# Editing a minibinder against a dinitrogenase iron-molybdenum cofactor biosynthesis protein

The surface this binder covers is a mostly helical patch of a dinitrogenase iron-molybdenum cofactor biosynthesis protein from the Terrabacteria group. Small hydrophobic residues lie among charged and polar ones, and the second helix of the 70-residue binder rests across them. All structures and changes in binding described here are computed, and none has been measured.

Target sequence: MRIAIPVQNNTKDTKVSTSFGRSPYFLIFDIKENVTQYIVNTAKDAQGGAGIKASQIIIDNKADVVITPQCGNNAYEVLKEAGIEVLESKGDIVEKNIIYYQNQKLNSLTDVHAGFHGAK

Starting binder: DFDYKEFIARLFRDDPEARKFSERTIRYLRAKLKAAFLQNPLTEEEIREEFEKLLREAIRENRLEEPDNQ

Modelled complex:
Amino acid sequence: MRIAIPVQNNTKDTKVSTSFGRSPYFLIFDIKENVTQYIVNTAKDAQGGAGIKASQIIIDNKADVVITPQCGNNAYEVLKEAGIEVLESKGDIVEKNIIYYQNQKLNSLTDVHAGFHGAK
Amino acid sequence: DFDYKEFIARLFRDDPEARKFSERTIRYLRAKLKAAFLQNPLTEEEIREEFEKLLREAIRENRLEEPDNQ
Repeated sequence: MRIAIPVQNNTKDTKVSTSFGRSPYFLIFDIKENVTQYIVNTAKDAQGGAGIKASQIIIDNKADVVITPQCGNNAYEVLKEAGIEVLESKGDIVEKNIIYYQNQKLNSLTDVHAGFHGAK
Repeated sequence: DFDYKEFIARLFRDDPEARKFSERTIRYLRAKLKAAFLQNPLTEEEIREEFEKLLREAIRENRLEEPDNQ
């Protein structure tokens, strides 16, 4: 089981990024091996379709789950087609979100009307 | 009018080489083809070309990882 999280930098004290497609990095946590990897998100500088390109990076890194504060509709469609679960993060602390996932405390992103917000 | 989602699904369903892969691999390949279309709308011929490219790459990768049959 591999968890992917968009993150701001490649250090152990990194925070969850507020952007999926344009985050600087993805953190990949392999639960079975208890190993963390940081992957440069080459999609962040794309002129268009950054979320779609980031989704392909997630697929290529064999993630089973994405934990993110938001995700565009097209990126979500690609991840869903790949059978990748997309969950809404709670706060910006990576380790807490991993614990929340393992305790089944995270909600599916589709329950929060991803990509449509009038305030905030 | 053109239903690219159904067209893509049919490509994977009807190809004998595609049927040799696991459901997980097929989902990944389908997702990558869908991503290509969402990035730039492709003609039917371009979708087929991308499908064949993805399938060739998957076949090559599978052969490199498969143990020899003794």

Every edit is to the binder, and each variant is made from, and compared with, the best design so far.

## Gln39Met + Arg56Asp

Gln39 touches the target's Ile52 and hydrogen-bonds to its Gly48 backbone, while Arg56 has no lasting target contact. The calculation is essentially indifferent, so the starting design stays. Met39 lies against the target's Gly49, Ile52 and Lys53, perhaps trading the hydrogen bond for packing of similar worth.

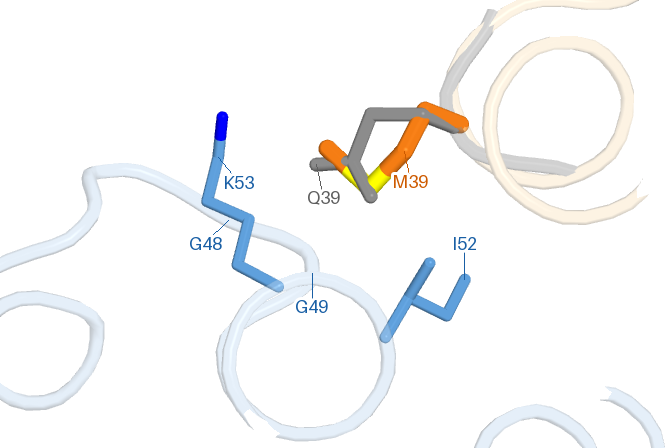
Gln39Met beside Gly48, Gly49, Ile52 and Lys53, with the old side chain gray, the new one orange and target residues blue. Only one of the repeated predictions is pictured each time, with dashes for its possible hydrogen bonds; the description keeps to bonds found in a majority of the models.

## Lys5Tyr + Tyr28Arg + Lys53Glu

Tyr28 rests on the target's Ile59 and Ala82; the binder's Lys5 and Lys53 make no steady contact. This variant is disfavored by the calculation. Arg28 touches the target's Ile59, Lys62 and Ala63 backbone and forms a salt bridge with Asp64, so the contacts do not explain the setback.

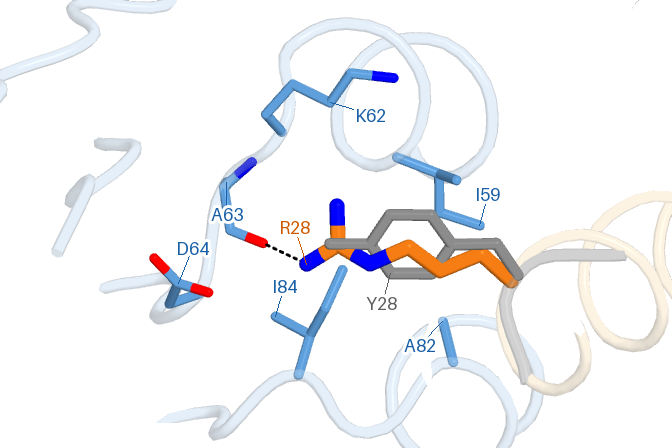
Tyr28Arg near the target's Ile59, Lys62, Ala63, Asp64 and Ala82.

## Lys34Glu + Leu38Val

Lys34 forms salt bridges with the target's Glu77 and Glu81, and Leu38 meets its Asn74. The calculation strongly disfavors the pair and cannot place the binder reliably. Glutamate would probably be repelled by those acids, and valine may be too short to replace leucine.

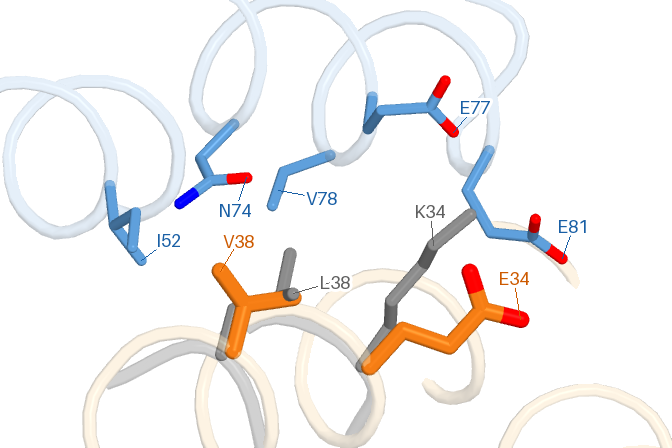
Lys34Glu + Leu38Val laid onto the earlier pose, near the target's Asn74, Glu77 and Glu81.

## Tyr28Phe + Leu38Tyr

Tyr28, on the target's Ile59 and Ala82, loses its hydroxyl, while Leu38, against its Asn74, becomes a polar aromatic. The result is heavily disfavored, with no dependable binding position. The larger chemical change, at 38, is the likelier cause, though the edits are not separated.

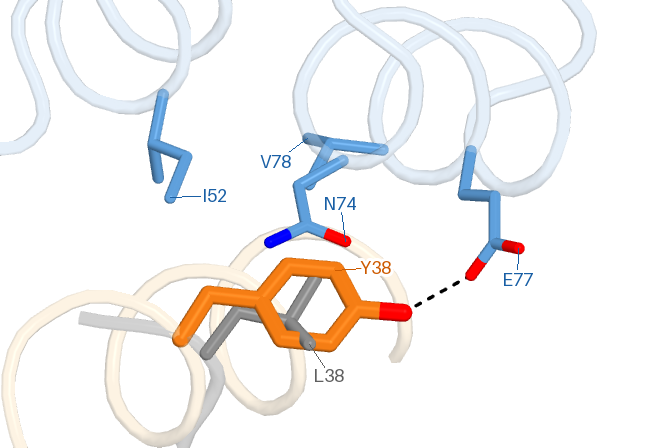
Leu38Tyr near the target's Ile52, Asn74, Glu77 and Val78.

## Lys34Leu + Gln39Met

These edits replace the lysine paired with the target's Glu77 and Glu81 and the glutamine bonded to its Gly48. The calculation favors this variant, which becomes the best design so far. Leu34 contacts the target's Val78 and Glu81, and Met39 covers Gly49, Ile52 and Lys53.

Since Met39 made little difference alongside Arg56Asp, Leu34 is the likelier contributor. Exposed salt bridges compete with water and can be worth less than covering a hydrophobic residue.

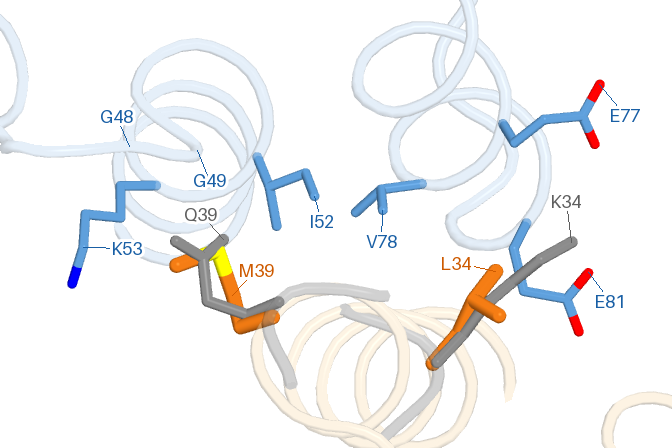
Lys34Leu and Gln39Met with the target's Ile52, Lys53, Glu77, Val78 and Glu81.

## Arg30Lys + Leu38Ala

Arg30 pairs with the target's Glu81, and Leu38 touches its Asn74. Strongly disfavored by the calculation, this variant has no trustworthy docked arrangement. Lysine preserves the charge at 30, so suspicion falls mainly on the hydrophobic bulk removed at 38.

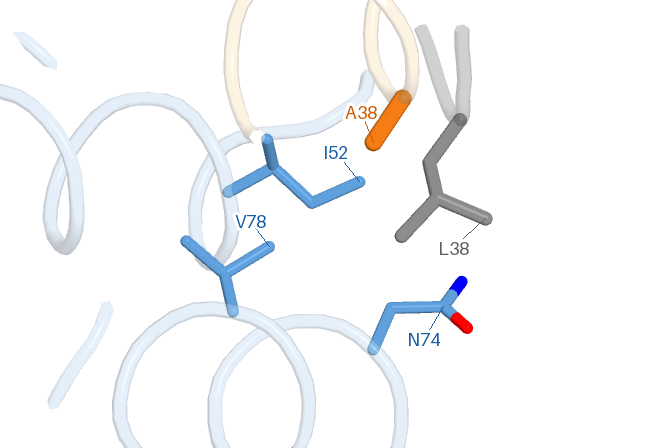
Leu38Ala near the target's Ile52, Asn74 and Val78.

## Arg27Lys + Tyr28Arg + Leu38Phe

Arg27 touches the target's Ala82, Tyr28 its Ile59 and Ala82, and Leu38 its Asn74. The calculation shows no real preference, and the edits are not kept. Lys27 retains Ala82, Arg28 again reaches Asp64, and Phe38 spreads over the target's Ile52, Asn74, Glu77 and Val78. Position 38 apparently has room for a nonpolar ring.

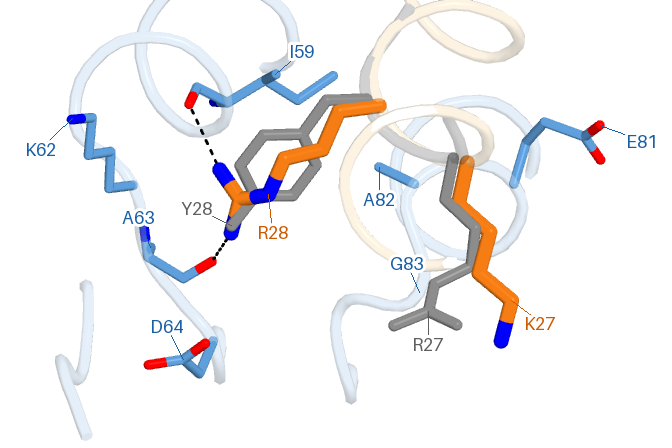
Arg27Lys and Tyr28Arg near the target's Ile59, Lys62, Asp64 and Ala82.

## Ala31Asn + Leu38Gln

Ala31 sits against the target's Val78, Glu81 and Ala82, and Leu38 against its Asn74. Here the calculation strongly disfavors the change and leaves the binder's placement uncertain. Both edits put amides where nonpolar groups were, possibly burying polar atoms without partners.

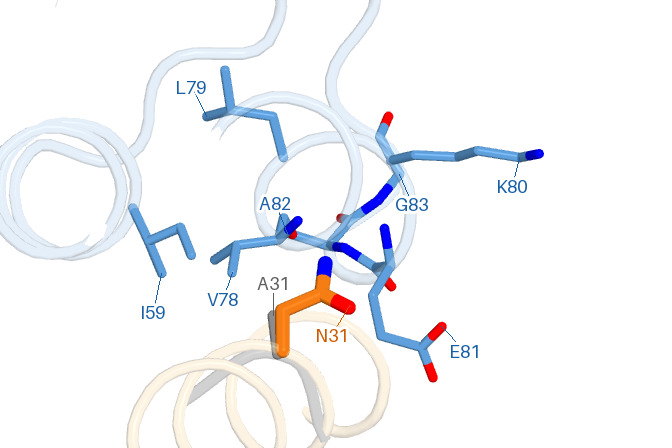
Ala31Asn laid onto the earlier pose, near the target's Val78, Glu81 and Ala82.

## Arg24Phe + Ala31Val

Arg24 binds the target's Asp64 and Lys62 backbone in the model, while Ala31 nestles by its Val78, Glu81 and Ala82. This pair is sharply disfavored, and no convincing complex emerges. Phenylalanine cannot make arginine's polar bonds, and branched valine may crowd a close approach.

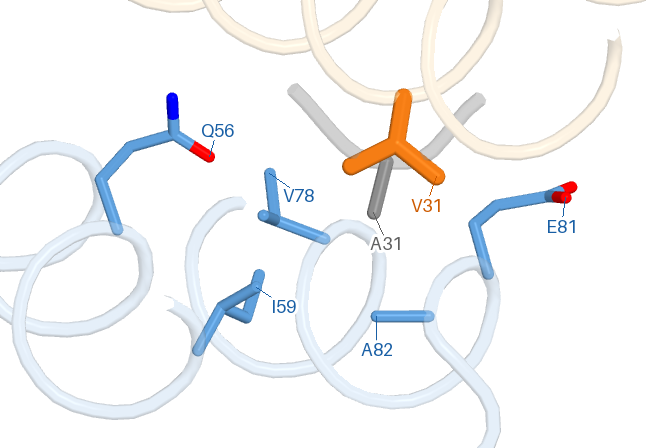
Ala31Val near the target's Ile59, Val78, Glu81 and Ala82.

## Tyr28Leu + Leu34Phe + Met39Leu

Tyr28 covers the target's Ile59 and Ala82, Leu34 its Val78 and Glu81, and Met39 its Gly49, Ile52 and Lys53. The calculation disfavors the set. The replacements keep all those partners and Phe34 adds Glu77, although the binder's Arg30 stops packing against Glu81. The contacts offer no clear explanation.

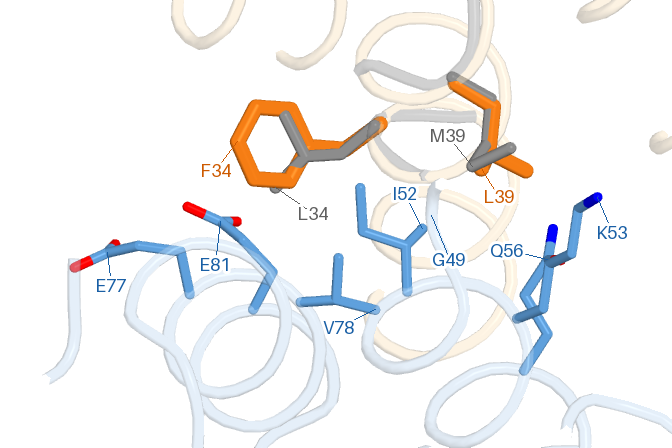
Leu34Phe and Met39Leu with the target's Ile52, Lys53, Glu77, Val78 and Glu81.

## Tyr28His + Ala31Val + Leu34Ile

The outgoing residues together cover the target's Ile59, Val78, Glu81 and Ala82. Their replacement is disfavored by the calculation. His28 only grazes Ile59 and Asp60, and both Val31 and Ile34 lose Val78. The binder's Lys5 gains a salt bridge to Glu81, but Arg24 and Lys32 lose theirs to Asp64 and Asp60, suggesting a less well seated helix.

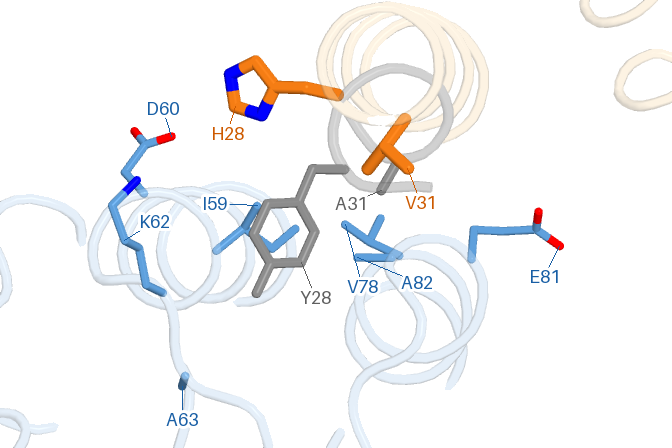
Tyr28His and Ala31Val near the target's Ile59, Asp60, Val78 and Ala82.

## Lys32Gln + Ala35Gly + Leu38Tyr

Lys32 pairs with the target's Asp60, Ala35 rests on its Gln56 and Val78, and Leu38 meets its Asn74. The calculation disfavors this variant by a wide margin. Tyr38 reaches the same residues as Phe38 did, but Gln32 and Gly35 scarcely meet the target. The lost salt bridge, the missing methyl and the added hydroxyl could each contribute.

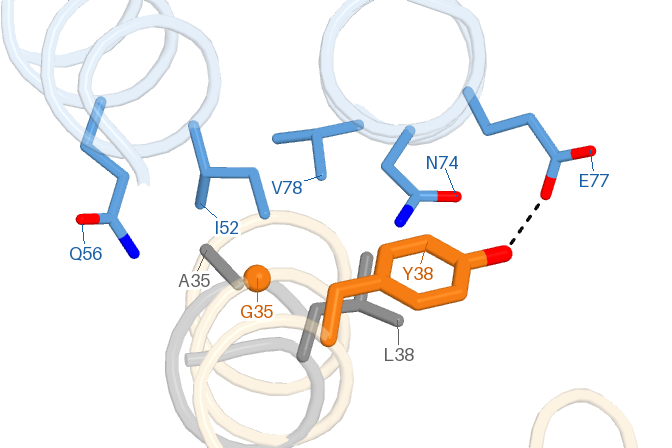
Ala35Gly and Leu38Tyr with the target's Ile52, Gln56, Asn74 and Val78.

## Tyr28Arg + Ala31Gly + Pro41Ser

Tyr28 contacts the target's Ile59 and Ala82, and Ala31 its Val78, Glu81 and Ala82; Pro41 lies in a loop without steady target contact. Favored by the calculation, this becomes the best design so far. Arg28 lies along the target's Ile59 and Lys62, while Gly31 makes only faint contact.

Elsewhere, the binder's Arg27 gains Gly83, Lys32 gains Ile59 and Leu38 gains Ile52. Glycine may let the helix settle closer, which fits the poor showing of variants with larger residues at 31, but no edit is isolated.

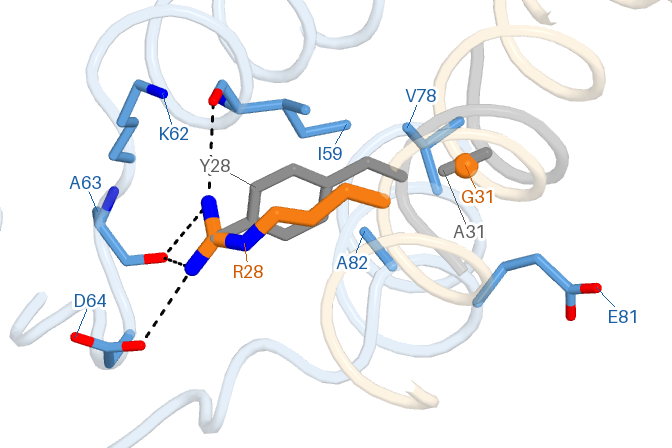
Tyr28Arg and Ala31Gly near the target's Ile59, Lys62, Val78 and Ala82.

## Arg27Lys + Arg28Thr + Asp68Arg

Arg27 hydrogen-bonds to the target's Lys80 and Glu81 backbone and touches Ala82 and Gly83. Arg28 contacts its Ile59 and Lys62, and Asp68 has no steady partner. The variant is neither favored nor disfavored, and is set aside. Lys27 keeps the packing without the hydrogen bonds, and Thr28 merely brushes Ile59 and Ala82, so neither arginine seems essential.

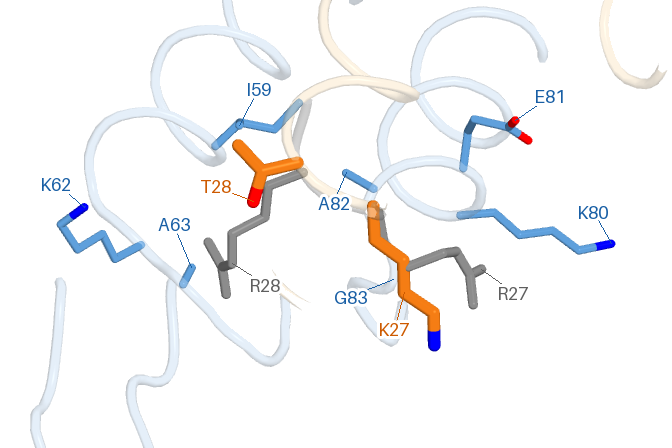
Arg27Lys and Arg28Thr near the target's Ile59, Lys62, Glu81, Ala82 and Gly83.

## Arg24Glu + Arg28Glu + Met39Gln

Arg24 pairs with the target's Asp64, Arg28 lies along its Ile59 and Lys62, and Met39 covers its Gly49, Ile52 and Lys53. The calculation disfavors these edits. Glu28 gains a salt bridge with Lys62 and Gln39 restores the bond to Gly48, but Glu24 sits close to Asp64. That repulsion may outweigh the gains.

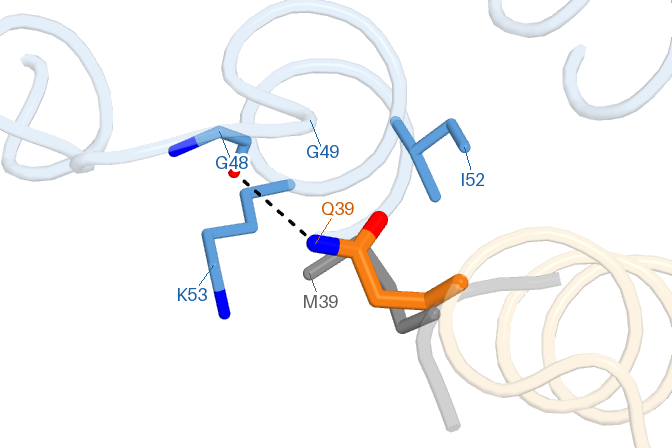
Met39Gln beside the target's Gly48, Gly49, Ile52 and Lys53.

## Arg28Lys + Met39Glu

Arg28 touches the target's Ile59 and Lys62, and Met39 its Gly49, Ile52 and Lys53. This combination is disfavored by the calculation. Lys28 keeps only Ile59, while Glu39 forms a salt bridge with the target's Lys53 and a hydrogen bond with Gln56. Neither Glu39 nor Leu38 now packs against Ile52, and uncovering it may be the cost.

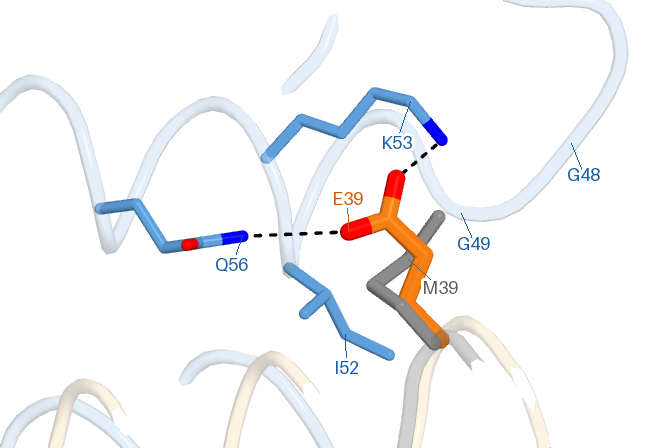
Met39Glu near the target's Ile52, Lys53 and Gln56.

## Arg30Gln + Leu34Glu + Leu38Asn

Arg30 pairs with the target's Glu81, Leu34 covers its Glu77, Val78 and Glu81, and Leu38 its Ile52 and Asn74. The calculation strongly disfavors the trio and finds no credible fit. The edits remove a positive charge, add an acid beside acids and replace both leucines with polar groups, all plausible penalties.

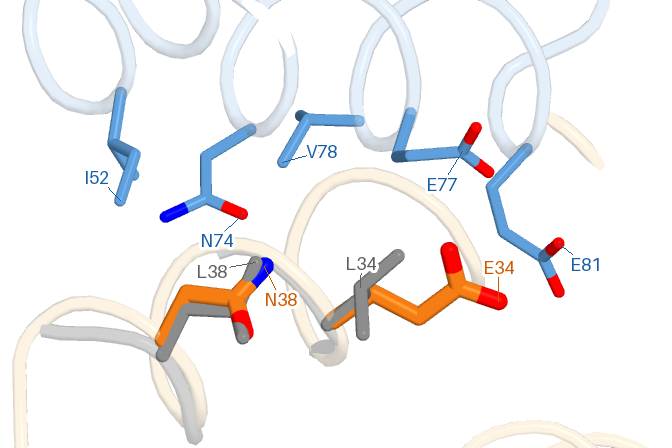
Leu34Glu and Leu38Asn laid onto the earlier pose, near the target's Asn74, Glu77, Val78 and Glu81.

## Tyr4Pro + Met39Asp

Tyr4, in the first helix, has no steady target contact, and Met39 lies on the target's Gly49, Ile52 and Lys53. The calculation favors the pair, and both edits are kept. Asp39 forms a salt bridge with Lys53 and, unlike Glu39, stays against Ile52, although Leu38 again loses that contact.

The shorter acid may fit better. However, the binder's Lys5 also gains the target's Glu77, so Pro4 could contribute by shifting the first helix.

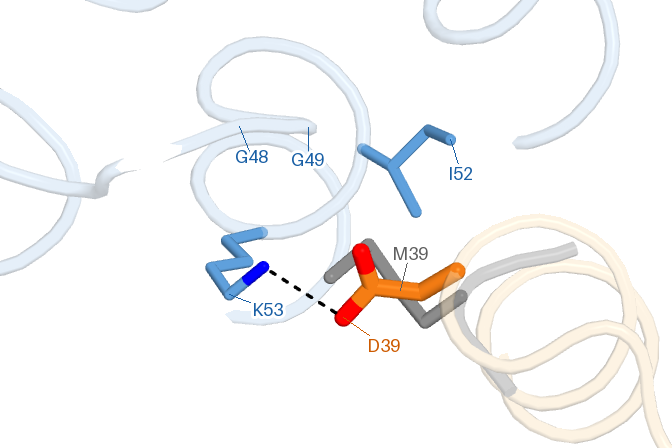
Met39Asp beside the target's Gly48, Gly49, Ile52 and Lys53.

## The resulting design

The best design overall carries Tyr4Pro + Tyr28Arg + Ala31Gly + Lys34Leu + Gln39Asp + Pro41Ser. The calculation favors it greatly over the start and models its interface with confidence.

Final binder: DFDPKEFIARLFRDDPEARKFSERTIRRLRGKLLAAFLDNSLTEEEIREEFEKLLREAIRENRLEEPDNQ

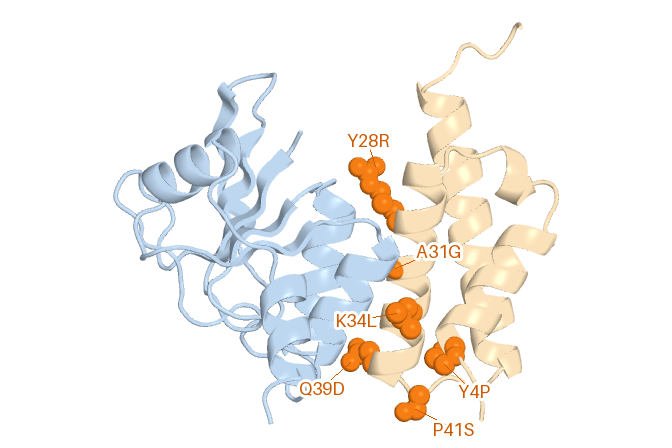
The final complex, with the target pale blue, the binder pale orange and side chains that differ from the start as orange spheres.

## What this target wants from a binder

The predictions favor a helix with small and nonpolar residues at its center: glycine or alanine at 31, alanine at 35 over the target's Gln56 and Val78, and leucine at 34 over Val78 and at 38 by Asn74. Phenylalanine also appears tolerated at 38.

Around this core, the favored design matches charges. The binder's Arg24 meets the target's Asp64, Arg30 meets Glu81, Lys32 meets Asp60 and Lys5 meets Glu77, while Asp39 pairs with Lys53 and still touches Ile52. Positions 27 and 28, over the target's Ala82 and Ile59, seem more permissive.

Because edits came in groups, these preferences are inferences. The predictions argue against acids at 24 or 34, anything larger than alanine at 31, and small or polar residues at 38. They also suggest that a new salt bridge is a poor bargain if it leaves the target's hydrophobic residues uncovered.